# Nanobody variants against a DUF1236 protein

The target is a DUF1236 domain-containing protein from Methylobacteriaceae.

Target sequence: MGRLDTRQRTEFRSSITRLGVSPLRDVAFGLAVGTAIPRSVSLHRLPPAIVEIVPEYEGYDFILVRDDIVIIDPDTYEIVDVIPA

Starting nanobody, numbered sequentially along the chain: QVQLQESGGGLVQAGGSLRLSCAASGSSVSDYTNGWYRQAPGKEREFVAAIFASGGTNYRDSVKGRFTISRDNAKNTVYLQMNSLKPEDTAVYYCAARPLRIGGGGKYWGQGTQVTVSS

Modelled complex:
């Protein structure tokens, strides 16, 4: 199981916050890995700085659900990781 | 880790049907999100369909209602039933398996099977 340490988590979150992406609030889907989200949801590309911290996220997109960063496979619209607040 | 082999491609007239198979070995298909992609000459490979571990499915809009992805865990095989085929469906079709956990490597791919739809 891959986990970010506290410093990495802070750097990750700062990079995401600088993007100014509007969080989703009232979603109809659960935030568990393996959950499919609707294809109507707009995805955002992870910035290159994040891929430098977590190379495993290369090629994935994200959304914000409240304070959680949710990593999405842009082909299948499946949740592949959740980074909680 | 998983090896994938597609079959069932061929030449078919517009309006016809084909069923593609993706036989897996080395691992259970239930340990992956399984999918079908396709690539026409001179174009980028594009997503067609996926079946999740939950049994849920997702489709490219242009094939929704015409194509059905399914999985038979006992035969360790993923299928793509393609109905109402159109010339624009002509492509090499690849099955793919993506590990459920992130960091498990990239997608595993089959060798591809040609589908040609004539008008």
């Amino acid at each position: 199981m891959g986990r970010l340490d506290t410093r990495q988590r802070t750097e990750f979150r700062s990079s995401i916050t600088r993007l100014g992406v509007s969080p989703l609030r009232d979603v109809a889907f659960g935030l568990a890995v393996g959950t499919a989200i609707p294809r109507s949801v707009s995805l955002h590309r992870l910035p290159p700085a994040i891929v430098e911290i977590v190379p495993e996220y290369e090629g994935y997109d994200f959304i914000l659900v409240r304070d959680d960063i949710v990593i999405i496979d842009p082909d299948t619209y499946e949740i592949v990781d959740v980074i909680p607040a | 880790q998983v090896q994938l082999q597609e079959s069932g491609g061929g030449l078919v007239q517009a309006g016809g049907s084909l069923r593609l198979s993706c036989a897996a070995s080395g691992s259970s298909v239930s340990d992956y999100t399984n999918g079908w992609y396709r690539q026409a000459p001179g174009k980028e490979r594009e997503f067609v369909a996926a079946i999740f571990a939950s049994g849920g499915t997702n489709y490219r809009d242009s094939v929704k209602g015409r194509f059905t992805i399914s999985r038979d865990n006992a035969k360790n095989t993923v299928y793509l039933q393609m109905n109402s085929l159109k010339p624009e469906d002509t492509a090499v079709y690849y099955c793919a398996a993506r590990p459920l956990r992130i960091g498990g490597g990239g997608k595993y791919w089959g060798q591809g099977t040609q589908v040609t739809v004539s008008s």

Every structure and outcome described here is computed, not measured.

## CDR2 and the CDR3 arginine

Mutant 1 carries F52N and N58D in CDR2 and ranks far lower than the start, which remains the working design. F52 lies against target A36, T76 and E78, while N58 rests on target R39 and hydrogen-bonds to the T76 backbone. The mutant cannot be placed reliably. Losing the ring or adding negative charge near an acidic surface could be responsible.

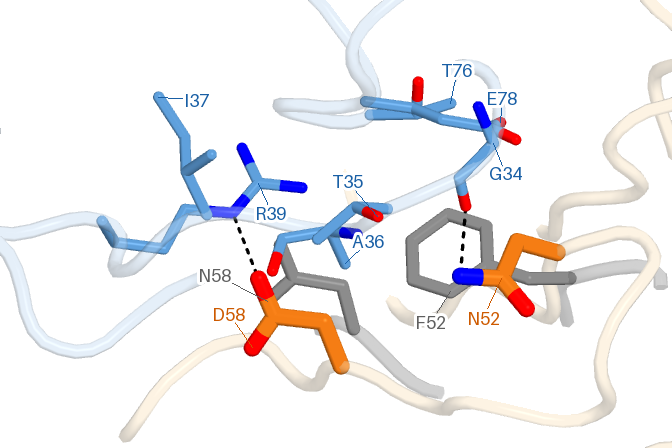
F52N and N58D near target A36, R39, T76 and E78, with old side chains gray, new ones orange and target residues blue. Each close-up shows one of several predicted models, with close polar atoms joined by dashes; only those that persist from model to model count as bonds in the text.

Mutant 2, R98K in CDR3, is a far poorer predicted binder. R98 forms salt bridges with D73 and E78 on the target's strands, and with lysine no dependable complex emerges. Since the charge is unchanged, the reach and hydrogen-bonding geometry of arginine's flat guanidinium group probably matter.

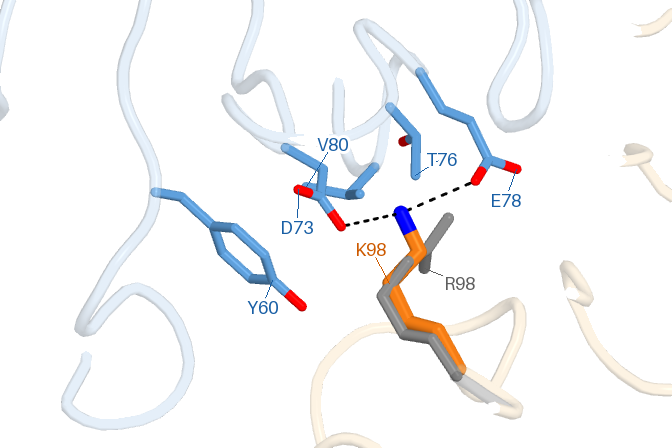
R98K beside target Y60, D73, T76, E78 and V80.

Mutant 3 combines R98M with G103H, also in CDR3, and ranks far lower. Methionine cannot replace arginine's salt bridges to target D73 and E78, and histidine adds bulk where glycine only grazes target E56. The binding mode becomes uncertain, plausibly through the lost charge, though neither edit is tested alone.

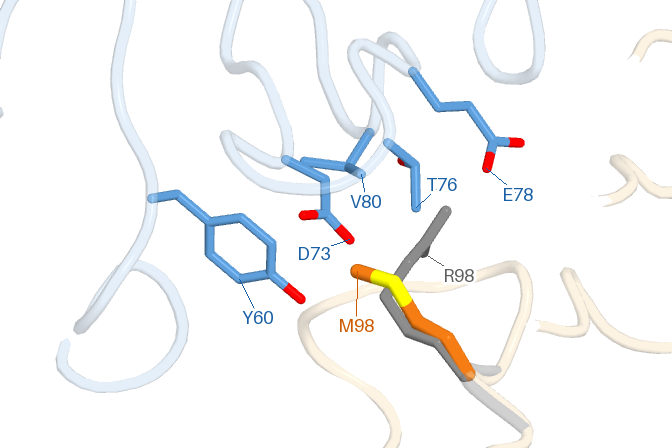
R98M laid onto the earlier design's pose, near target D73 and E78.

Mutant 4 makes the CDR2 edit G56E and ranks higher, becoming the working design. Glycine has no consistent contact, whereas glutamate just reaches target loop residues G34 and A36. Binder T33 also now packs against target E78, its hydrogen-bond partner. The edit may help seat the neighbouring loops, but such light contacts explain little.

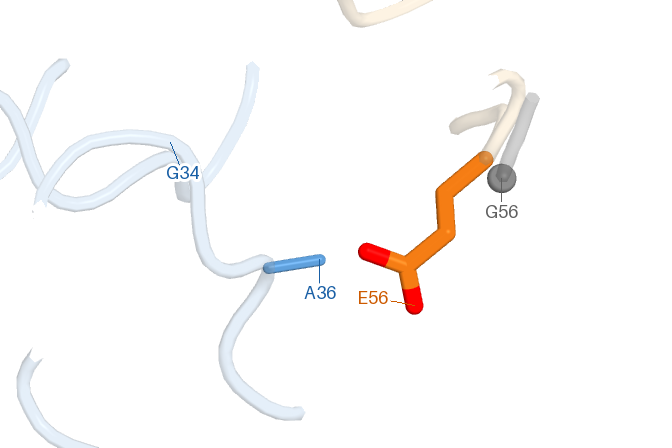
G56E near target G34 and A36.

Mutant 5, with F52H and Y59Q in CDR2, ranks about level with the working design and is not kept. H52 loses phenylalanine's contact with target A36 but still meets T76 and E78, adding a hydrogen bond to the latter. Q59 gives up a faint contact with target R39. Elsewhere, binder R101 gains packing on target V33 and a salt bridge to D81, binder I102 pairs backbones with target V80, and binder F47 leaves target T76. The new contacts bring no clear net benefit.

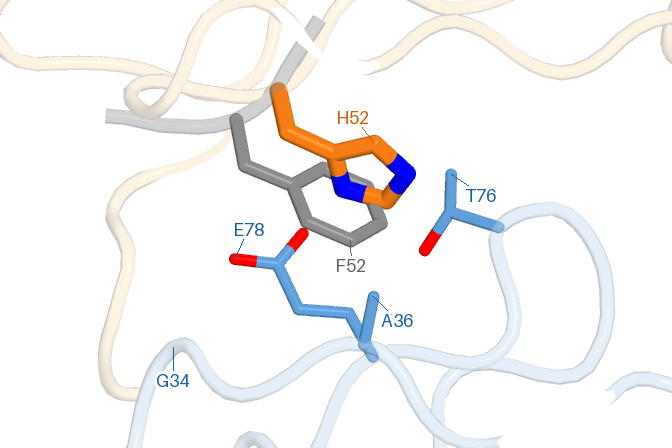
F52H among target G34, A36, T76 and E78.

Mutant 6 applies R98K to the design carrying G56E, and it ranks lower. Lysine preserves the salt bridges with target D73 and E78 but loses arginine's packing against target Y60. This suggests that the site uses the side chain's shape as well as its charge.

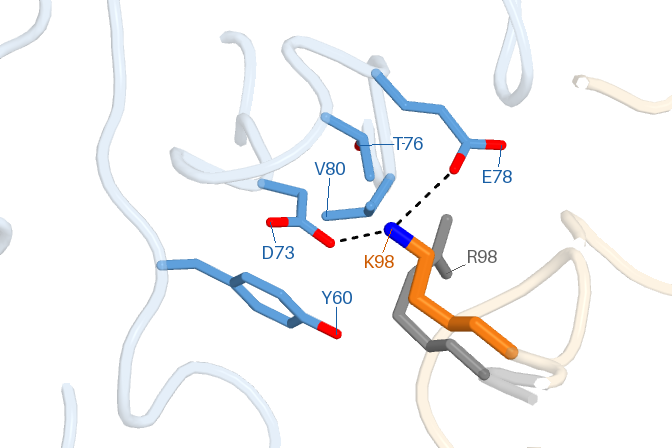
R98K with target Y60, D73 and E78.

Mutant 7 pairs R98H with I102W and is a much poorer predicted binder, with no trustworthy placement. Histidine is shorter than arginine and mostly neutral, so it is unlikely to bridge target D73 and E78. Tryptophan may also crowd the patch of target E56, Y57, Y60 and V80 where I102 sits.

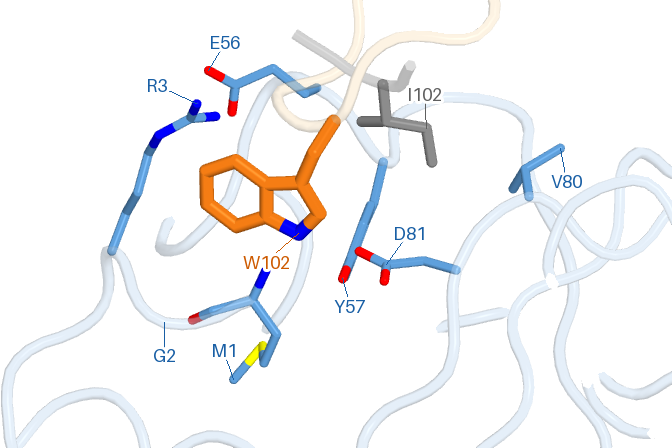
I102W laid onto the earlier design's pose, near target E56, Y57, V80 and D81.

## Loops around the target's strands

Mutant 8 introduces F52L and G103P. It is a better predicted binder and becomes the working design. L52 keeps phenylalanine's packing on target E78 but not on A36 or T76. Where glycine only brushes target E56, P103 lies against V54, E56 and Y57. Binder R101 gains contact with target V33 and a salt bridge to D81, and binder I102 pairs backbones with target V80. Binder A50 and N58 stop packing on target T76 and R39, respectively. Proline may stiffen CDR3 while adding nonpolar surface, but the credit belongs to the pair of edits.

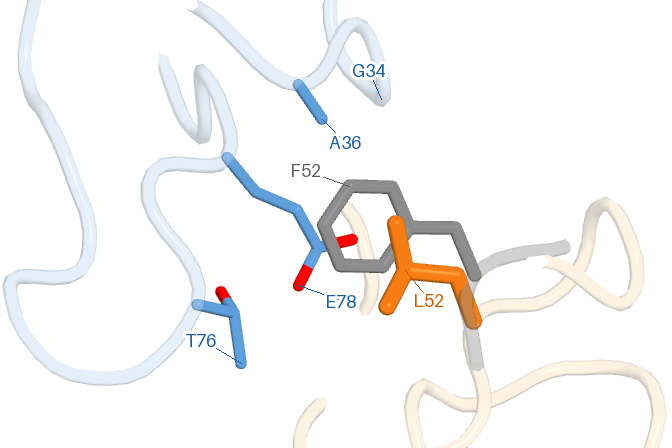
F52L near target G34, A36, T76 and E78.

Mutant 9, T33R in CDR1 with L100W in CDR3, ranks far lower. The small T33 packs against and hydrogen-bonds to target E78, while L100 skims target V33, I79 and V80. No reliable arrangement is predicted for the mutant. Although arginine would complement the charge of E78, either enlarged side chain may lack room.

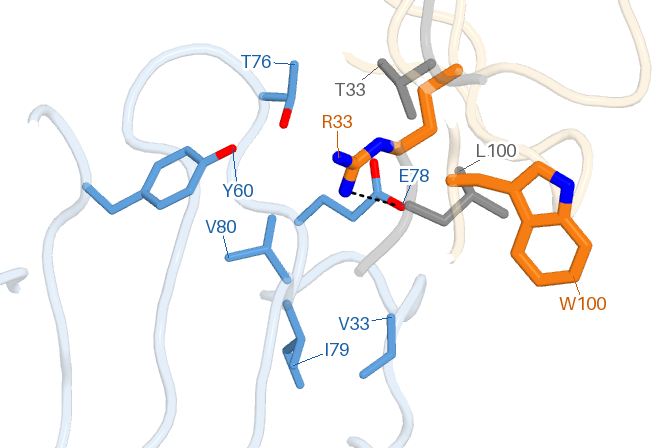
T33R and L100W near target V33, E78, I79 and V80.

Mutant 10 carries S54N in CDR2 and L100A in CDR3. It ranks higher, so both edits join the working design. Neither serine nor asparagine at 54 steadily meets the target, and A100 grazes target V33 and G34 instead of V33, I79 and V80. The nanobody shifts: its L52, R98 and P103 gain packing on target T76, V80 and V33, respectively. Binder Y37 stops packing on target D75, and binder R101 loses its packing on target V33 and its salt bridge to D81. A smaller residue at 100 may let CDR3 settle differently, though a role for N54 cannot be excluded.

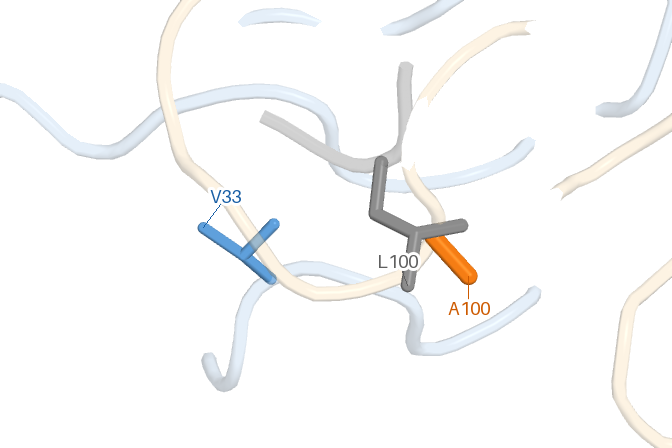
L100A beside target V33.

Mutant 11, combining A50N in CDR2 with P103Y, is a far poorer predicted binder. The nanobody docks differently. A50 lightly meets target T76, whereas N50 hydrogen-bonds to target Y60, and Y103 lies on target P48 and V51 in place of proline's contact with V33. The larger side chains may be incompatible with the previous fit.

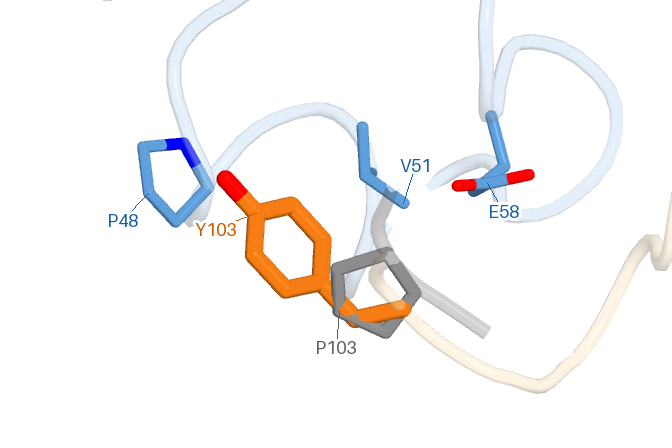
P103Y near target P48, V51 and E58, with the old binder laid onto the new pose.

Mutant 12 has N58F and I102L and ranks much lower. F58 trades a hydrogen bond to target R39 for packing on A36 and T76. I102 by now only brushes target V33 and V80, while L102 nestles against Y57, Y60 and V80 and bonds to the V80 backbone. In the shifted complex, binder R101 regains target V33 and D81, and binder P103 moves from target V33 to E56. Target V80 loses its packing with binder R98 and its backbone bond with binder G104. These losses may outweigh the added hydrophobic contact.

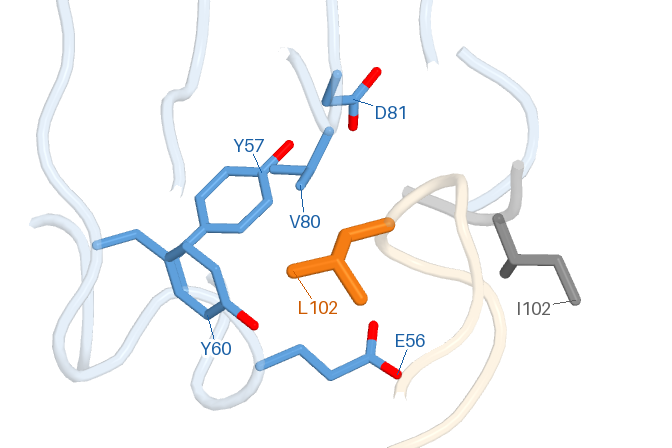
I102L near target Y57, Y60 and V80, with the old binder laid onto the new pose.

## Along the CDR3 loop

Mutant 13 places R98K in the current working design and is a poorer predicted binder. Here arginine packs against target D73 and V80, forms salt bridges with D73 and E78, and hydrogen-bonds to T76. Lysine retains only the E78 salt bridge, probably because its compact amino group cannot span the same partners.

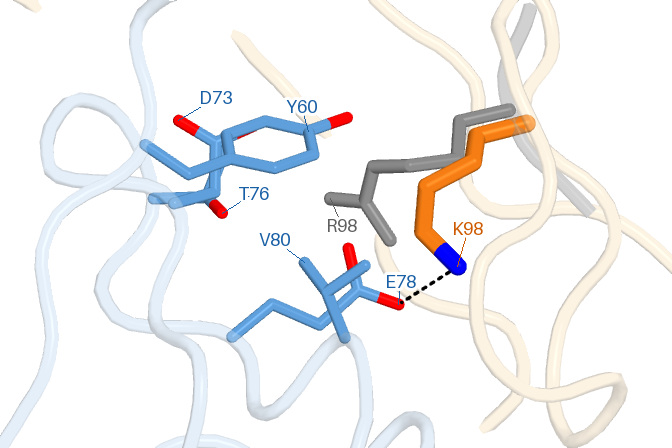
R98K among target D73, T76, E78 and V80.

Mutant 14, I102M with G104H, ranks lower. M102 packs against target D81, replacing isoleucine's light contacts with V33 and V80, but H104 loses glycine's backbone hydrogen bonds to target V80 and D81. The nanobody moves, bringing its Y37 onto target D75 and its F47 and A50 onto target T76. Binder L52, N58 and R98 lose contacts with target T76, R39 and V80, respectively. Glycine may be what lets the loop approach the target's strand closely.

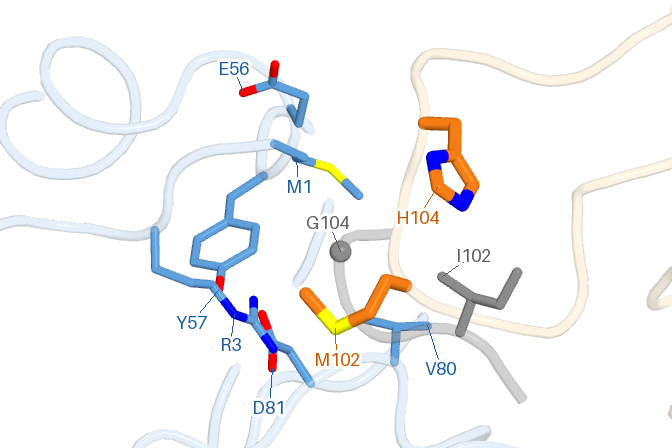
I102M and G104H near target E56, Y57, V80 and D81.

Mutant 15, R101K, leaves the ranking essentially unchanged, and the working design keeps arginine. Either side chain only grazes target V33. With the salt bridge to target D81 already absent, there seems little for this conservative edit to disturb.

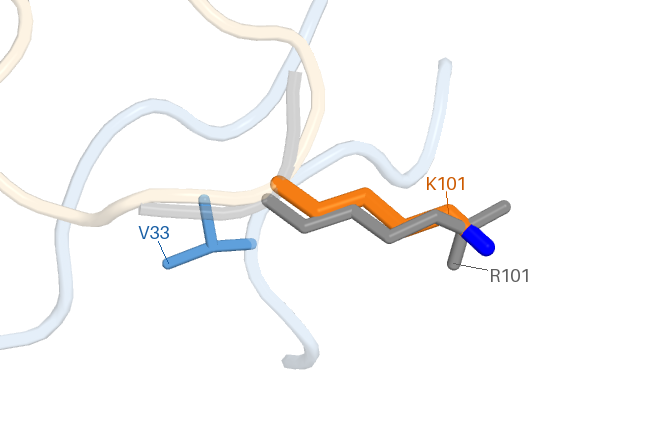
R101K beside target V33.

Mutant 16 carries P103K and is a poorer predicted binder. Proline rests on target V33, whereas lysine finds no lasting partner, although binder Y37 regains packing on target D75. This single edit supports a role for proline, probably through its nonpolar ring, its restraint of the backbone, or both.

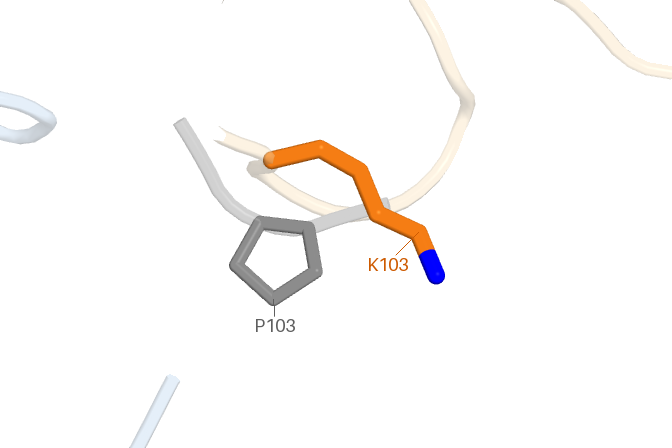
P103K with the old binder laid onto the new pose and no target residue close enough to draw.

Mutant 17 joins S28T in CDR1 to I102L and ranks lower. Position 28 makes no steady contact before or after. L102 again replaces isoleucine's glancing contacts with packing on target Y57, Y60 and V80 and a backbone bond to V80. As the nanobody shifts, its Y37 and F47 gain packing on target D75 and T76, and its L52 moves from target T76 to T35. Binder R98 leaves target V80, and binder P103 leaves target V33. Mutant 12 shares those last losses, suggesting that leucine finds its own fit at its neighbours' expense.

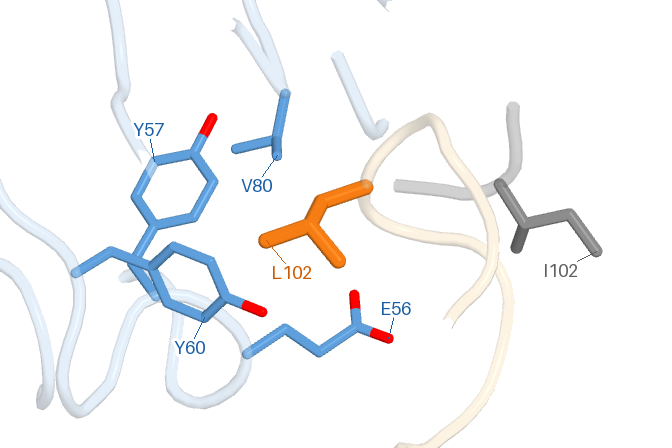
I102L near target E56, Y57, Y60 and V80, with the old binder laid onto the new pose.

Mutant 18, P103H with G104K, is a poorer predicted binder. Both new residues merely skim target E56. Proline's packing on target V33 disappears, as do glycine's backbone bonds to target V80 and D81. In the displaced complex, binder F47 and N58 settle on target T76, and binder L52 moves from there to T35. Binder R98 leaves target V80, and binder G105 loses its backbone bond to target Y60. The proline-glycine pair probably supports a loop shape that these replacements disrupt.

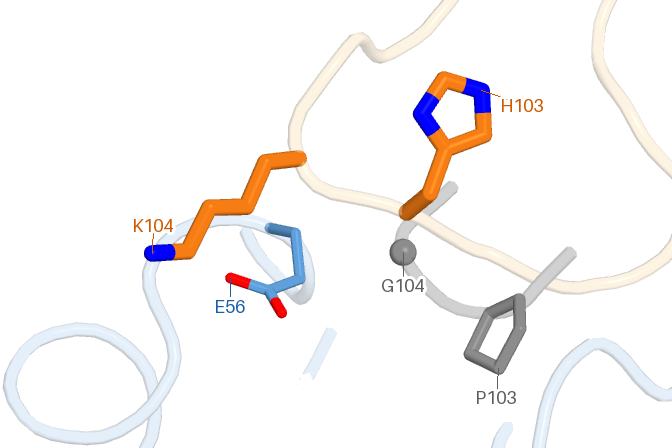
P103H and G104K near target E56, with the old binder laid onto the new pose.

Mutant 19 combines R98W and G106Y and ranks far lower. No credible binding mode is predicted. Tryptophan cannot supply arginine's salt bridges to target D73 and E78, and tyrosine adds a large ring where glycine just reaches target E56. Either edit could upset the fit.

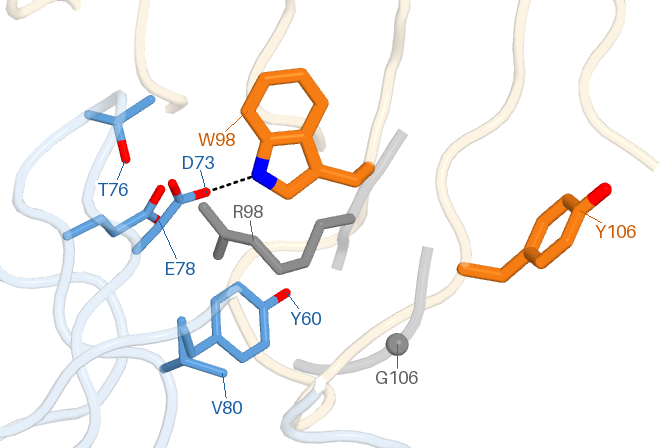
R98W and G106Y near target Y60, D73, T76, E78 and V80.

## The whole interface

The best design overall is mutant 10, which carries F52L, S54N, G56E, L100A and G103P. It is a far better predicted binder than the start, and its interface is modelled with moderate confidence.

Final sequence: QVQLQESGGGLVQAGGSLRLSCAASGSSVSDYTNGWYRQAPGKEREFVAAILANGETNYRDSVKGRFTISRDNAKNTVYLQMNSLKPEDTAVYYCAARPARIPGGGKYWGQGTQVTVSS

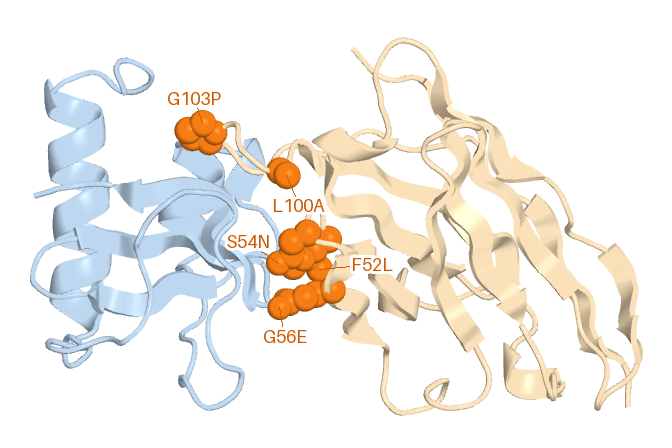
The whole final complex, with the target pale blue, the binder pale orange and side chains that differ from the start as orange spheres.

The predictions favor, most consistently, arginine at binder position 98, facing target D73 and E78. Even lysine ranks lower in every background tried. Around it, small polar T33 hydrogen-bonds to target E78, the framework aromatics Y37 and F47 meet target D75, and binder N58 hydrogen-bonds to target R39. Of these supporting residues, T33 and N58 are changed only in paired edits, and the aromatics are untested. Binder position 52 appears to accept leucine, phenylalanine or histidine against target T76 and E78, and glutamate is favored over glycine at binder position 56.

In CDR3, the predictions favor proline at 103 against target V33, followed by glycines whose backbones bond to target V80, D81 and Y60. Alanine suits binder position 100, at least alongside N54, and position 101 takes arginine or lysine. They argue against replacing R98 or P103 and, on the weaker evidence of paired edits, against adding bulk at binder positions 33, 50, 100, 104 and 106 or exchanging I102. Extra packing is best avoided when it pulls R98 or the CDR3 backbone away from target V80.